The target was a type II toxin-antitoxin system death-on-curing family toxin from Chloroflexia.

Target sequence: MVLAPADILLIHELLMTSFGGMRGITESGFGRLEGAAAAPSASAFGMEIFPSAREKAGALCYAIMKAHPFSDGNKRVALVALDMALDAAGLRLQASNHEAYSAIMALADGSMSREGLLDWLERHSTER

Starting minibinder sequence: SVEERKEKYYEELRKNLPYRFKILRKVAEIAISELKENGIELSKEELLEKLGNLFDLMIEVLGPKYSEEEILKIDKDFREFIREKVAE

Backbone model:
Amino acid sequence: MVLAPADILLIHELLMTSFGGMRGITESGFGRLEGAAAAPSASAFGMEIFPSAREKAGALCYAIMKAHPFSDGNKRVALVALDMALDAAGLRLQASNHEAYSAIMALADGSMSREGLLDWLERHSTER
Amino acid sequence: SVEERKEKYYEELRKNLPYRFKILRKVAEIAISELKENGIELSKEELLEKLGNLFDLMIEVLGPKYSEEEILKIDKDFREFIREKVAE
């Protein structure tokens, strides 16, 4: 697990304080949050689905966008989570907020594939 | 039940406070970048006040396990981080 559900909840609390917006999470939202946090550690046939750090960070970002665990601010949560997941692996995100949001939205609406996001991350993150 | 689950998460957050301040800094960094990208100019004082509310929330959520001296030091360090990010 790259970020714990509690980390993601704290990110959301801080973002709503910064930007305004509807704070809140439902019982089902907690379930979706926990599912999203587990996504980077997914495996099939005894192998990790997301073996690299960039793949794990992208999986987390995608899972938050698809699960929509919060009433508001899910896009911003996904960006912060992506950045922190990369940072935990010693990577620095090299993109403006606008560029990153565009990629996140493209992933969520299906116009960018998982492989496309990995390529995007390779071009927009550097080792420290 | 919602409140109970939320409190369990807050208890978990309290176990690794240095990492939680790393989260605070990242959120502040993203917020500053978004203001800049949207062409919103705030005075240094206005920005520090706005982001100071983040620090207050962090302390309130995590509880008062720090001495007054530690809180003041963390607050000073956070304000210096903000000043550096604004200058970039």
């Amino acid at each position: 697990m790259v970020l714990a559900p509690a980390d993601i909840l704290l990110i959301h609390e801080l973002l709503m304080t910064s930007f305004g917006g509807m704070r809140g999470i439902t019982e089902s939202g907690f379930g979706r949050l926990e599912g999203a946090a587990a996504a980077p550690s997914a495996s099939a046939f005894g192998m990790e689905i997301f073996p690299s750090a960039r793949e794990k960070a992208g999986a987390l970002c995608y899972a938050i966008m698809k699960a929509h665990p919060f009433s508001d601010g899910n896009k911003r949560v996904a960006l912060v989570a992506l950045d922190m997941a990369l940072d935990a692996a010693g990577l620095r995100l090299q993109a403006s907020n606008h560029e990153a949001y565009s990629a996140i939205m493209a992933l969520a609406d299906g116009s960018m594939s998982r492989e496309g996001l990995l390529d995007w991350l390779e071009r927009h993150s550097t080792e420290r | 039940s919602v409140e109970e689950r939320k409190e369990k998460y807050y208890e978990e957050l309290r176990k690794n406070l240095p990492y939680r301040f790393k989260i605070l800094r990242k959120v502040a960094e993203i917020a500053i970048s978004e203001l800049k990208e949207n062409g919103i100019e705030l005075s240094k004082e206005e920005l520090l006040e706005k982001l100071g509310n983040l620090f207050d929330l962090m302390i309130e959520v995590l509880g008062p396990k720090y001495s007054e001296e530690e809180i003041l030091k963390i607050d000073k360090d956070f304000r210096e981080f903000i000043r550096e990010k604004v200058a970039e």

All structures and outcomes described here were computed, and none was measured experimentally.

The R5G/I30V mutant was predicted to roughly match the affinity of its parent sequence, the starting design. In the binder's first helix, glycine gave up R5's salt bridges to target E27 and E34; in the second, V30 kept target V80 but no longer reached L79. These contacts appeared dispensable, though neither mutation was kept.

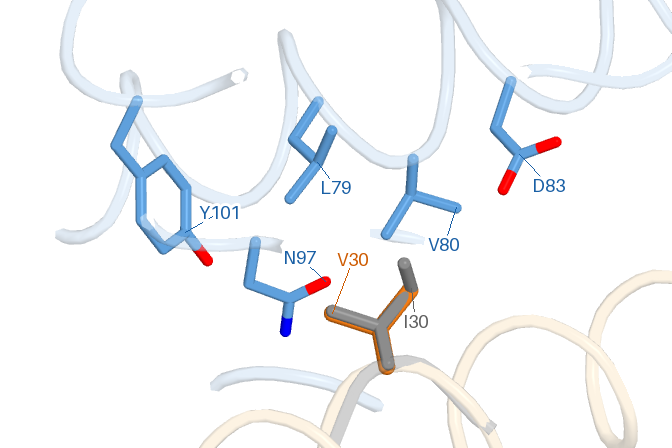
Binder I30V near target L79, V80 and N97, with the old side chain gray, the new one orange and target residues blue. The close-ups each come from a single predicted structure, whose polar contacts are dashed; the text follows the consensus of the predictions, so the two can differ.

With L13S/I30V, the binder was expected to bind less tightly than the parent sequence. L13, in the first helix, had rested against target A6 and L10, whereas serine only grazed A6. Since V30 kept its position's contacts here and had been tolerated before, the lost leucine packing was the likelier cause.

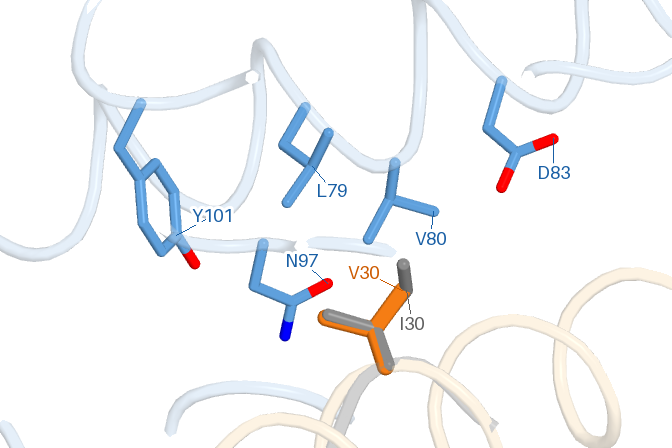
Binder I30V beside target L79, V80, D83 and N97.

Taking on L13F/E34Y was predicted to impair engagement severely. F13 retained target L10 but lost A6. In the second helix, Y34 still lay against target F19 but lacked the glutamate's salt bridge to R76 and hydrogen bond to Y101, suggesting that an aromatic ring could not replace the carboxylate.

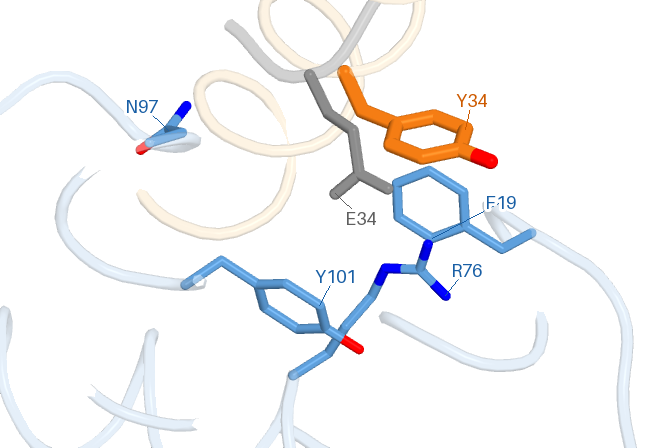
Binder E34Y among target F19, R76 and Y101.

The Y9L/N53Y mutant had lower predicted affinity than the parent sequence. Leucine preserved the first helix's packing against target P5, A6, L9 and F30, but could not supply Y9's hydrogen bond to target E34, a plausible cost. Binder position 53, in the third helix, only skimmed target T17 with either residue.

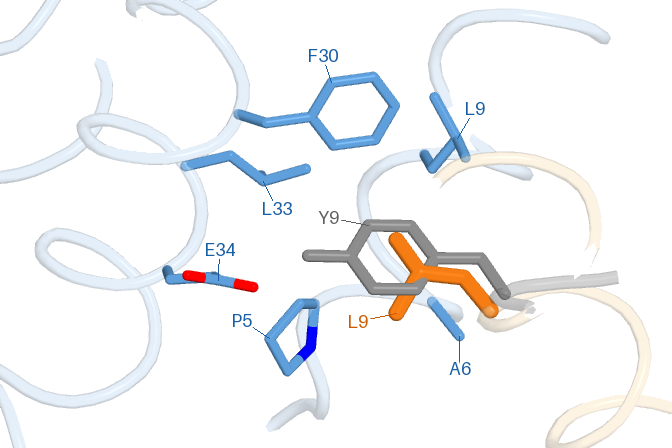
Binder Y9L near target P5, A6, L9, F30 and E34.

With K26Y/E37H, much weaker binding was expected. Along the second helix, Y26 traded a salt bridge to target D83 for a hydrogen bond to D87, while H37 lost the glutamate's hydrogen bonds to the backbone of target N97 and H98. Either missing charge could have contributed.

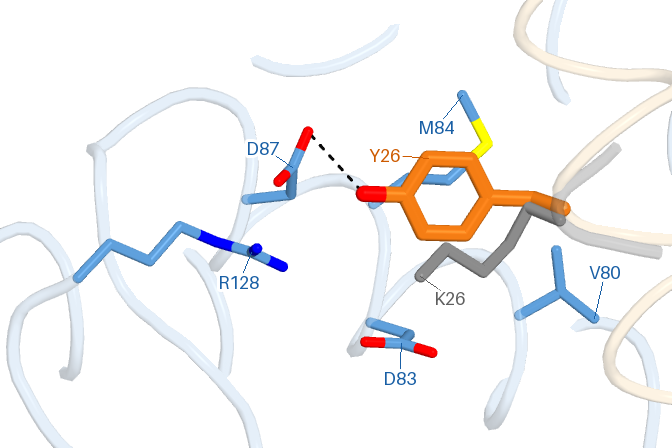
Binder K26Y beside target D83, M84 and D87.

Introducing L13G/E34K greatly impaired modelled engagement. Glycine removed the leucine's packing against target A6 and L10 and may have loosened the helix. K34 placed a positive charge beside target R76, presumably turning an attraction into a repulsion.

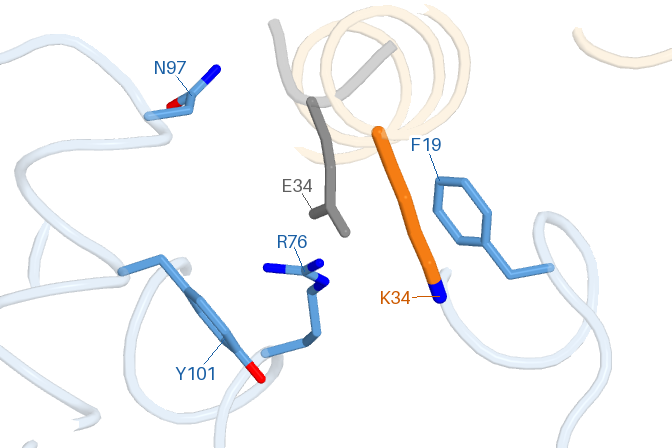
Binder E34K among target F19, R76 and Y101.

The S33K/N53K mutant had higher predicted affinity and became the parent sequence. In the second helix, S33 had scarcely reached target N97; the longer lysine lay along S96 and N97 and hydrogen-bonded to the backbone of A95. K53, like the asparagine, only brushed target T17. The new loop contacts offered an explanation, but the two mutations' effects were not separated.

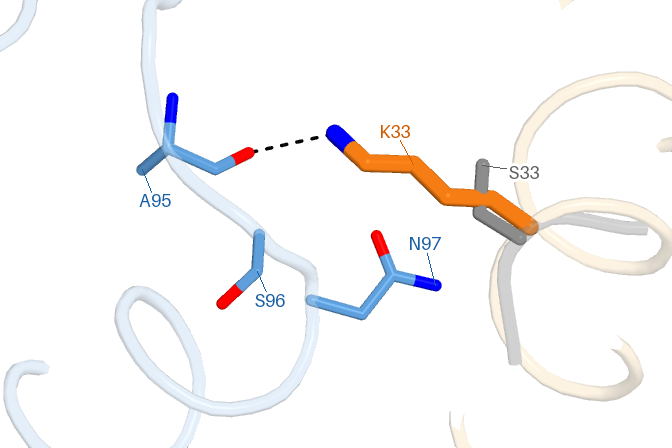
Binder S33K alongside target A95, S96 and N97.

With E12H/L57Y, the binder was expected to bind about as tightly as the new parent sequence, which was retained. H12, in the first helix, largely withdrew from target A6. In the third, Y57 lost target L14 but gained a hydrogen bond to E13, so gains and losses may have balanced.

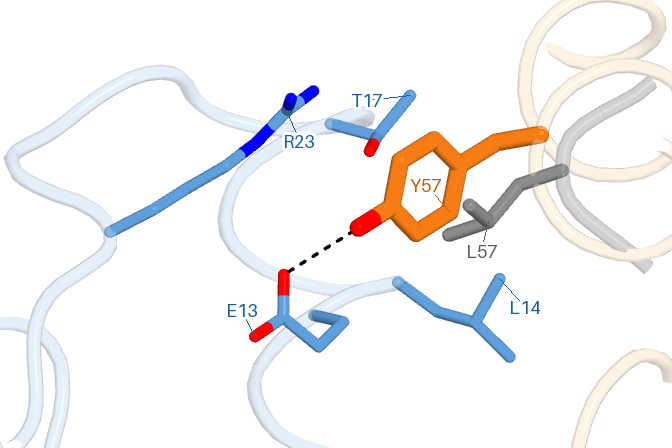
Binder L57Y near target E13, L14 and T17.

Adopting K6A/E34D was predicted to weaken engagement. Alanine removed the first helix's salt bridge to target E13 and most of K6's contact with target F30. D34 kept its links to target R76 and Y101 and added a hydrogen bond to N97. That pointed toward the missing lysine, although a cost from the shorter acid could not be excluded.

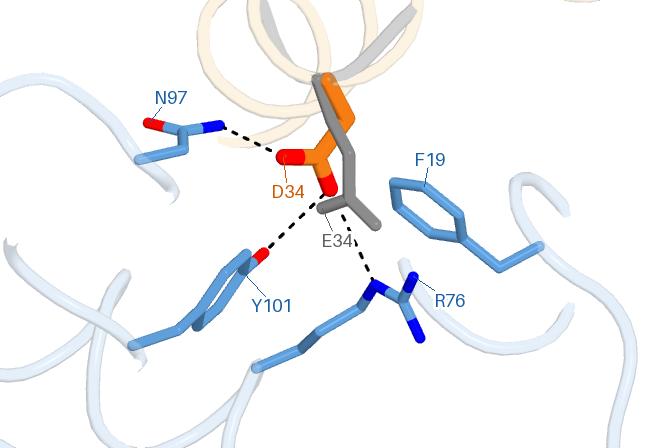
Binder E34D among target F19, R76, N97 and Y101.

The I23K/E37L mutant fell far below the parent sequence in predicted affinity. In the second helix, K23 formed a salt bridge to target D7 but abandoned the isoleucine's packing against L10 and I11, probably a poor trade on a largely nonpolar patch. L37 touched target N97, H98 and Y101 but could not reproduce the glutamate's hydrogen bonds.

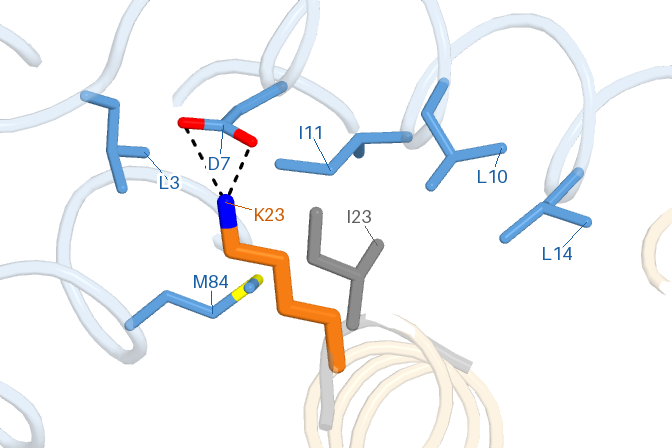
Binder I23K near target D7, L10, I11 and M84.

With R5W/A31S, predicted binding was about the same, and the parent sequence stayed. W5 lay against target F30 and E34 without the arginine's salt bridges, again suggesting that these were expendable. S31, in the second helix, remained against target F19 and added a hydrogen bond to S18.

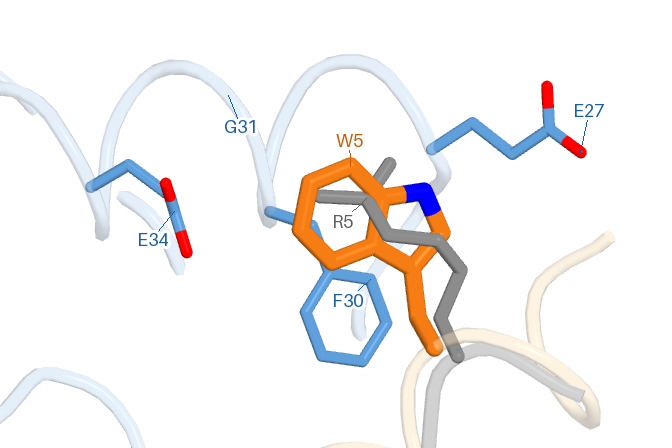
Binder R5W beside target E27, F30 and E34.

Taking on E37M/K53E was expected to impair engagement. Methionine touched target N97 and H98 without hydrogen-bonding to their backbone, and binder I30 and K33 also lost their hydrogen bonds to that region. The charge reversal at binder position 53 left its marginal contact with target T17 unchanged, though it may have mattered electrostatically.

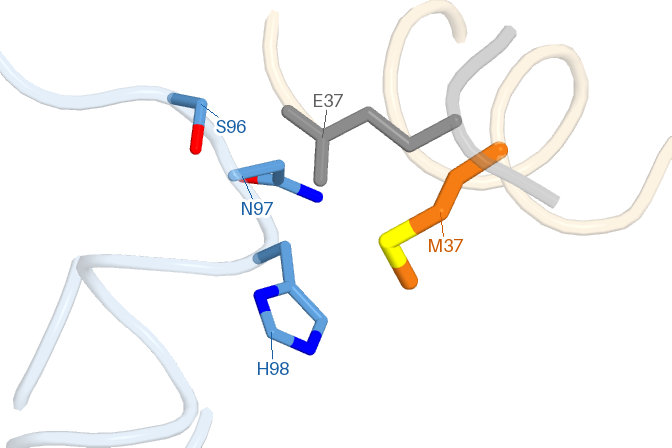
Binder E37M alongside target S96, N97 and H98.

The V2N/R5T mutant roughly equalled the parent sequence in predicted affinity and was not kept. Near the binder's amino terminus, N2 preserved the valine's contacts and added hydrogen bonds to the backbone of target I25 and E27. T5 kept target F30 but lost the arginine's salt bridges.

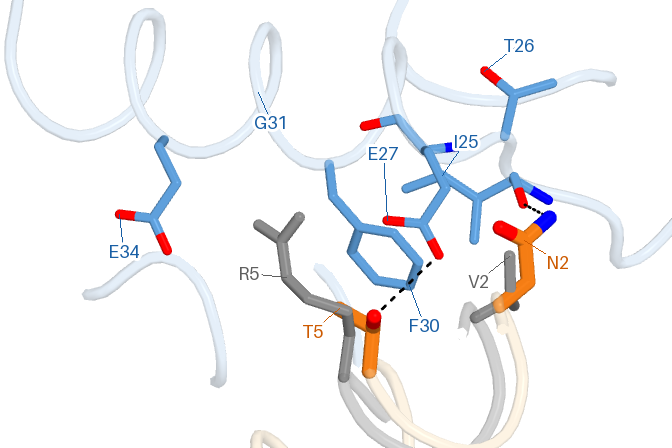
Binder V2N/R5T near target I25, T26, E27 and F30.

With K26I/K53H, the binder was expected to bind less tightly. I26 still rested on target D83 and M84 but could not form the salt bridge to D83, consistent with a need for positive charge there. H53 remained at the fringe of target T17, though losing that lysine could also have contributed.

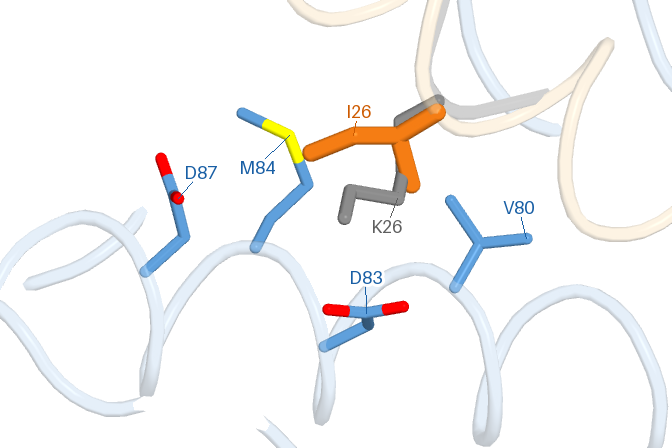
Binder K26I beside target D83, M84 and D87.

Introducing K33S/E80K was predicted to preserve engagement, and the parent sequence was retained. Restoring serine gave up the contacts with target A95 and S96, while binder position 80, in the fourth helix, made no lasting target contact with either residue. This cast doubt on K33's loop contacts as the sole source of the earlier gain.

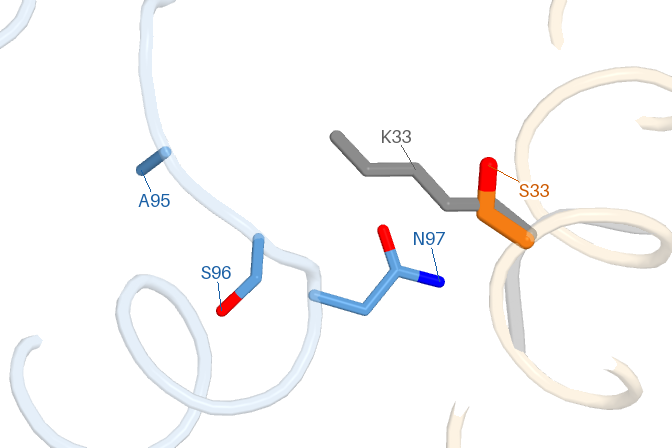
Binder K33S alongside target A95, S96 and N97.

The V2K/Y10H mutant had similar predicted affinity to the parent sequence and was set aside. In the first helix, K2 kept the valine's contacts with target T26, E27 and F30, and H10 hydrogen-bonded to target E13 as the tyrosine had. Binder K6 lost its salt bridge to target E13 without evident cost, so that bridge alone might not explain the K6A/E34D result.

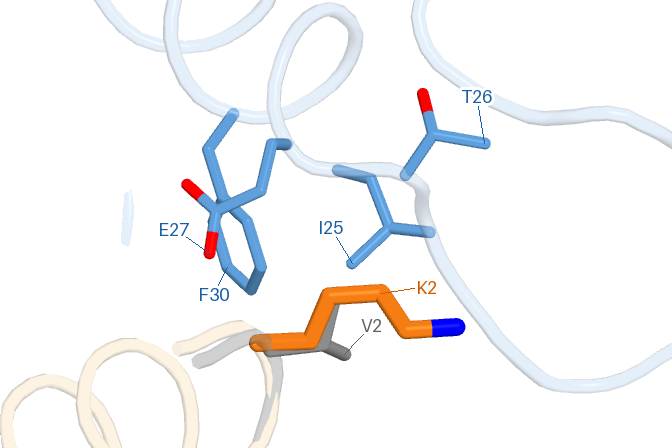
Binder V2K near target T26, E27 and F30.

With I23M/K26H, weaker binding was predicted. M23 kept the isoleucine's partners and also reached target L14, while H26 replaced the salt bridge to target D83 with a hydrogen bond. Every replacement of binder K26 had lost that bridge and fared worse, though always alongside another mutation.

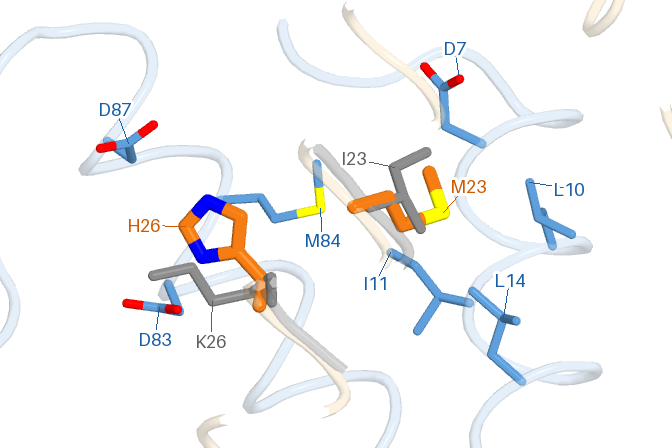
Binder I23M/K26H among target L10, L14, D83 and M84.

Adopting I30F/A31V was expected to enhance engagement, and this mutant became the parent sequence. F30 kept target L79 and V80 and extended to L15, F19 and R76, while V31 stayed against F19. Binder E34 also gained a hydrogen bond to target N97. The ring probably filled a largely hydrophobic hollow better than isoleucine had, although valine's share was not isolated.

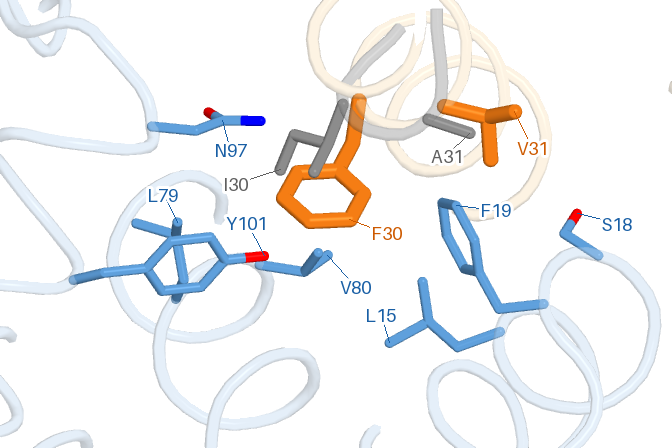
Binder I30F/A31V among target L15, F19, L79 and V80.

The R5V/Y9V mutant had lower predicted affinity than this parent sequence. V5 lost the arginine's polar contacts, V9 lost target P5 and the hydrogen bond to target E34, and binder V2 slipped away from target T26 and F30. Since other R5 replacements had been tolerated, removing the tyrosine was the likelier cause.

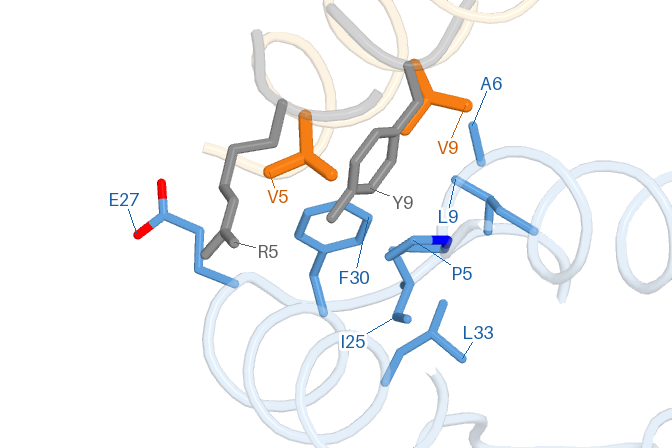
Binder R5V/Y9V near target P5, A6, L9, E27 and F30.

The best design carried I30F/A31V/S33K/N53K and was predicted to bind far better than the starting design, with a confidently modelled interface.

Final sequence: SVEERKEKYYEELRKNLPYRFKILRKVAEFVIKELKENGIELSKEELLEKLGKLFDLMIEVLGPKYSEEEILKIDKDFREFIREKVAE

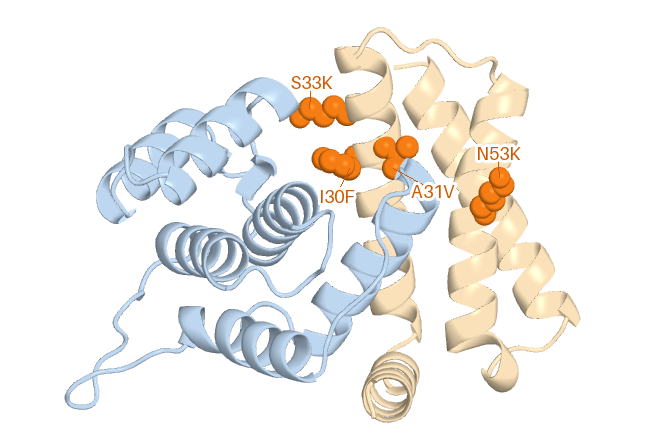
The final complex, with the target pale blue, the binder pale orange and side chains differing from the start as orange spheres.

Overall, the predictions favored a second helix with a hydrophobic center: binder I23, V27, F30 and V31 covering the target surface formed by L10, I11, L14, L15, F19, L79, V80 and M84, with room for an aromatic ring at position 30. Around it, they favored binder K26 opposite target D83, binder E34 opposite target R76 and Y101, and binder E37 against the backbone of target N97 and H98. Binder K33 and K53 helped as a pair, for reasons the contacts did not settle.

In the first helix, the predictions favored Y9 for both packing and hydrogen bonding, leucine at position 13 and, less certainly, K6. Third-helix L54, L57 and M58 supplied further nonpolar contact, while binder positions 2, 5, 10, 12 and 57 tolerated change. Judging from paired mutations, the changes to avoid in the binder were shrinking Y9 or L13, putting lysine at position 23, and removing or reversing the charge at 26, 34 or 37.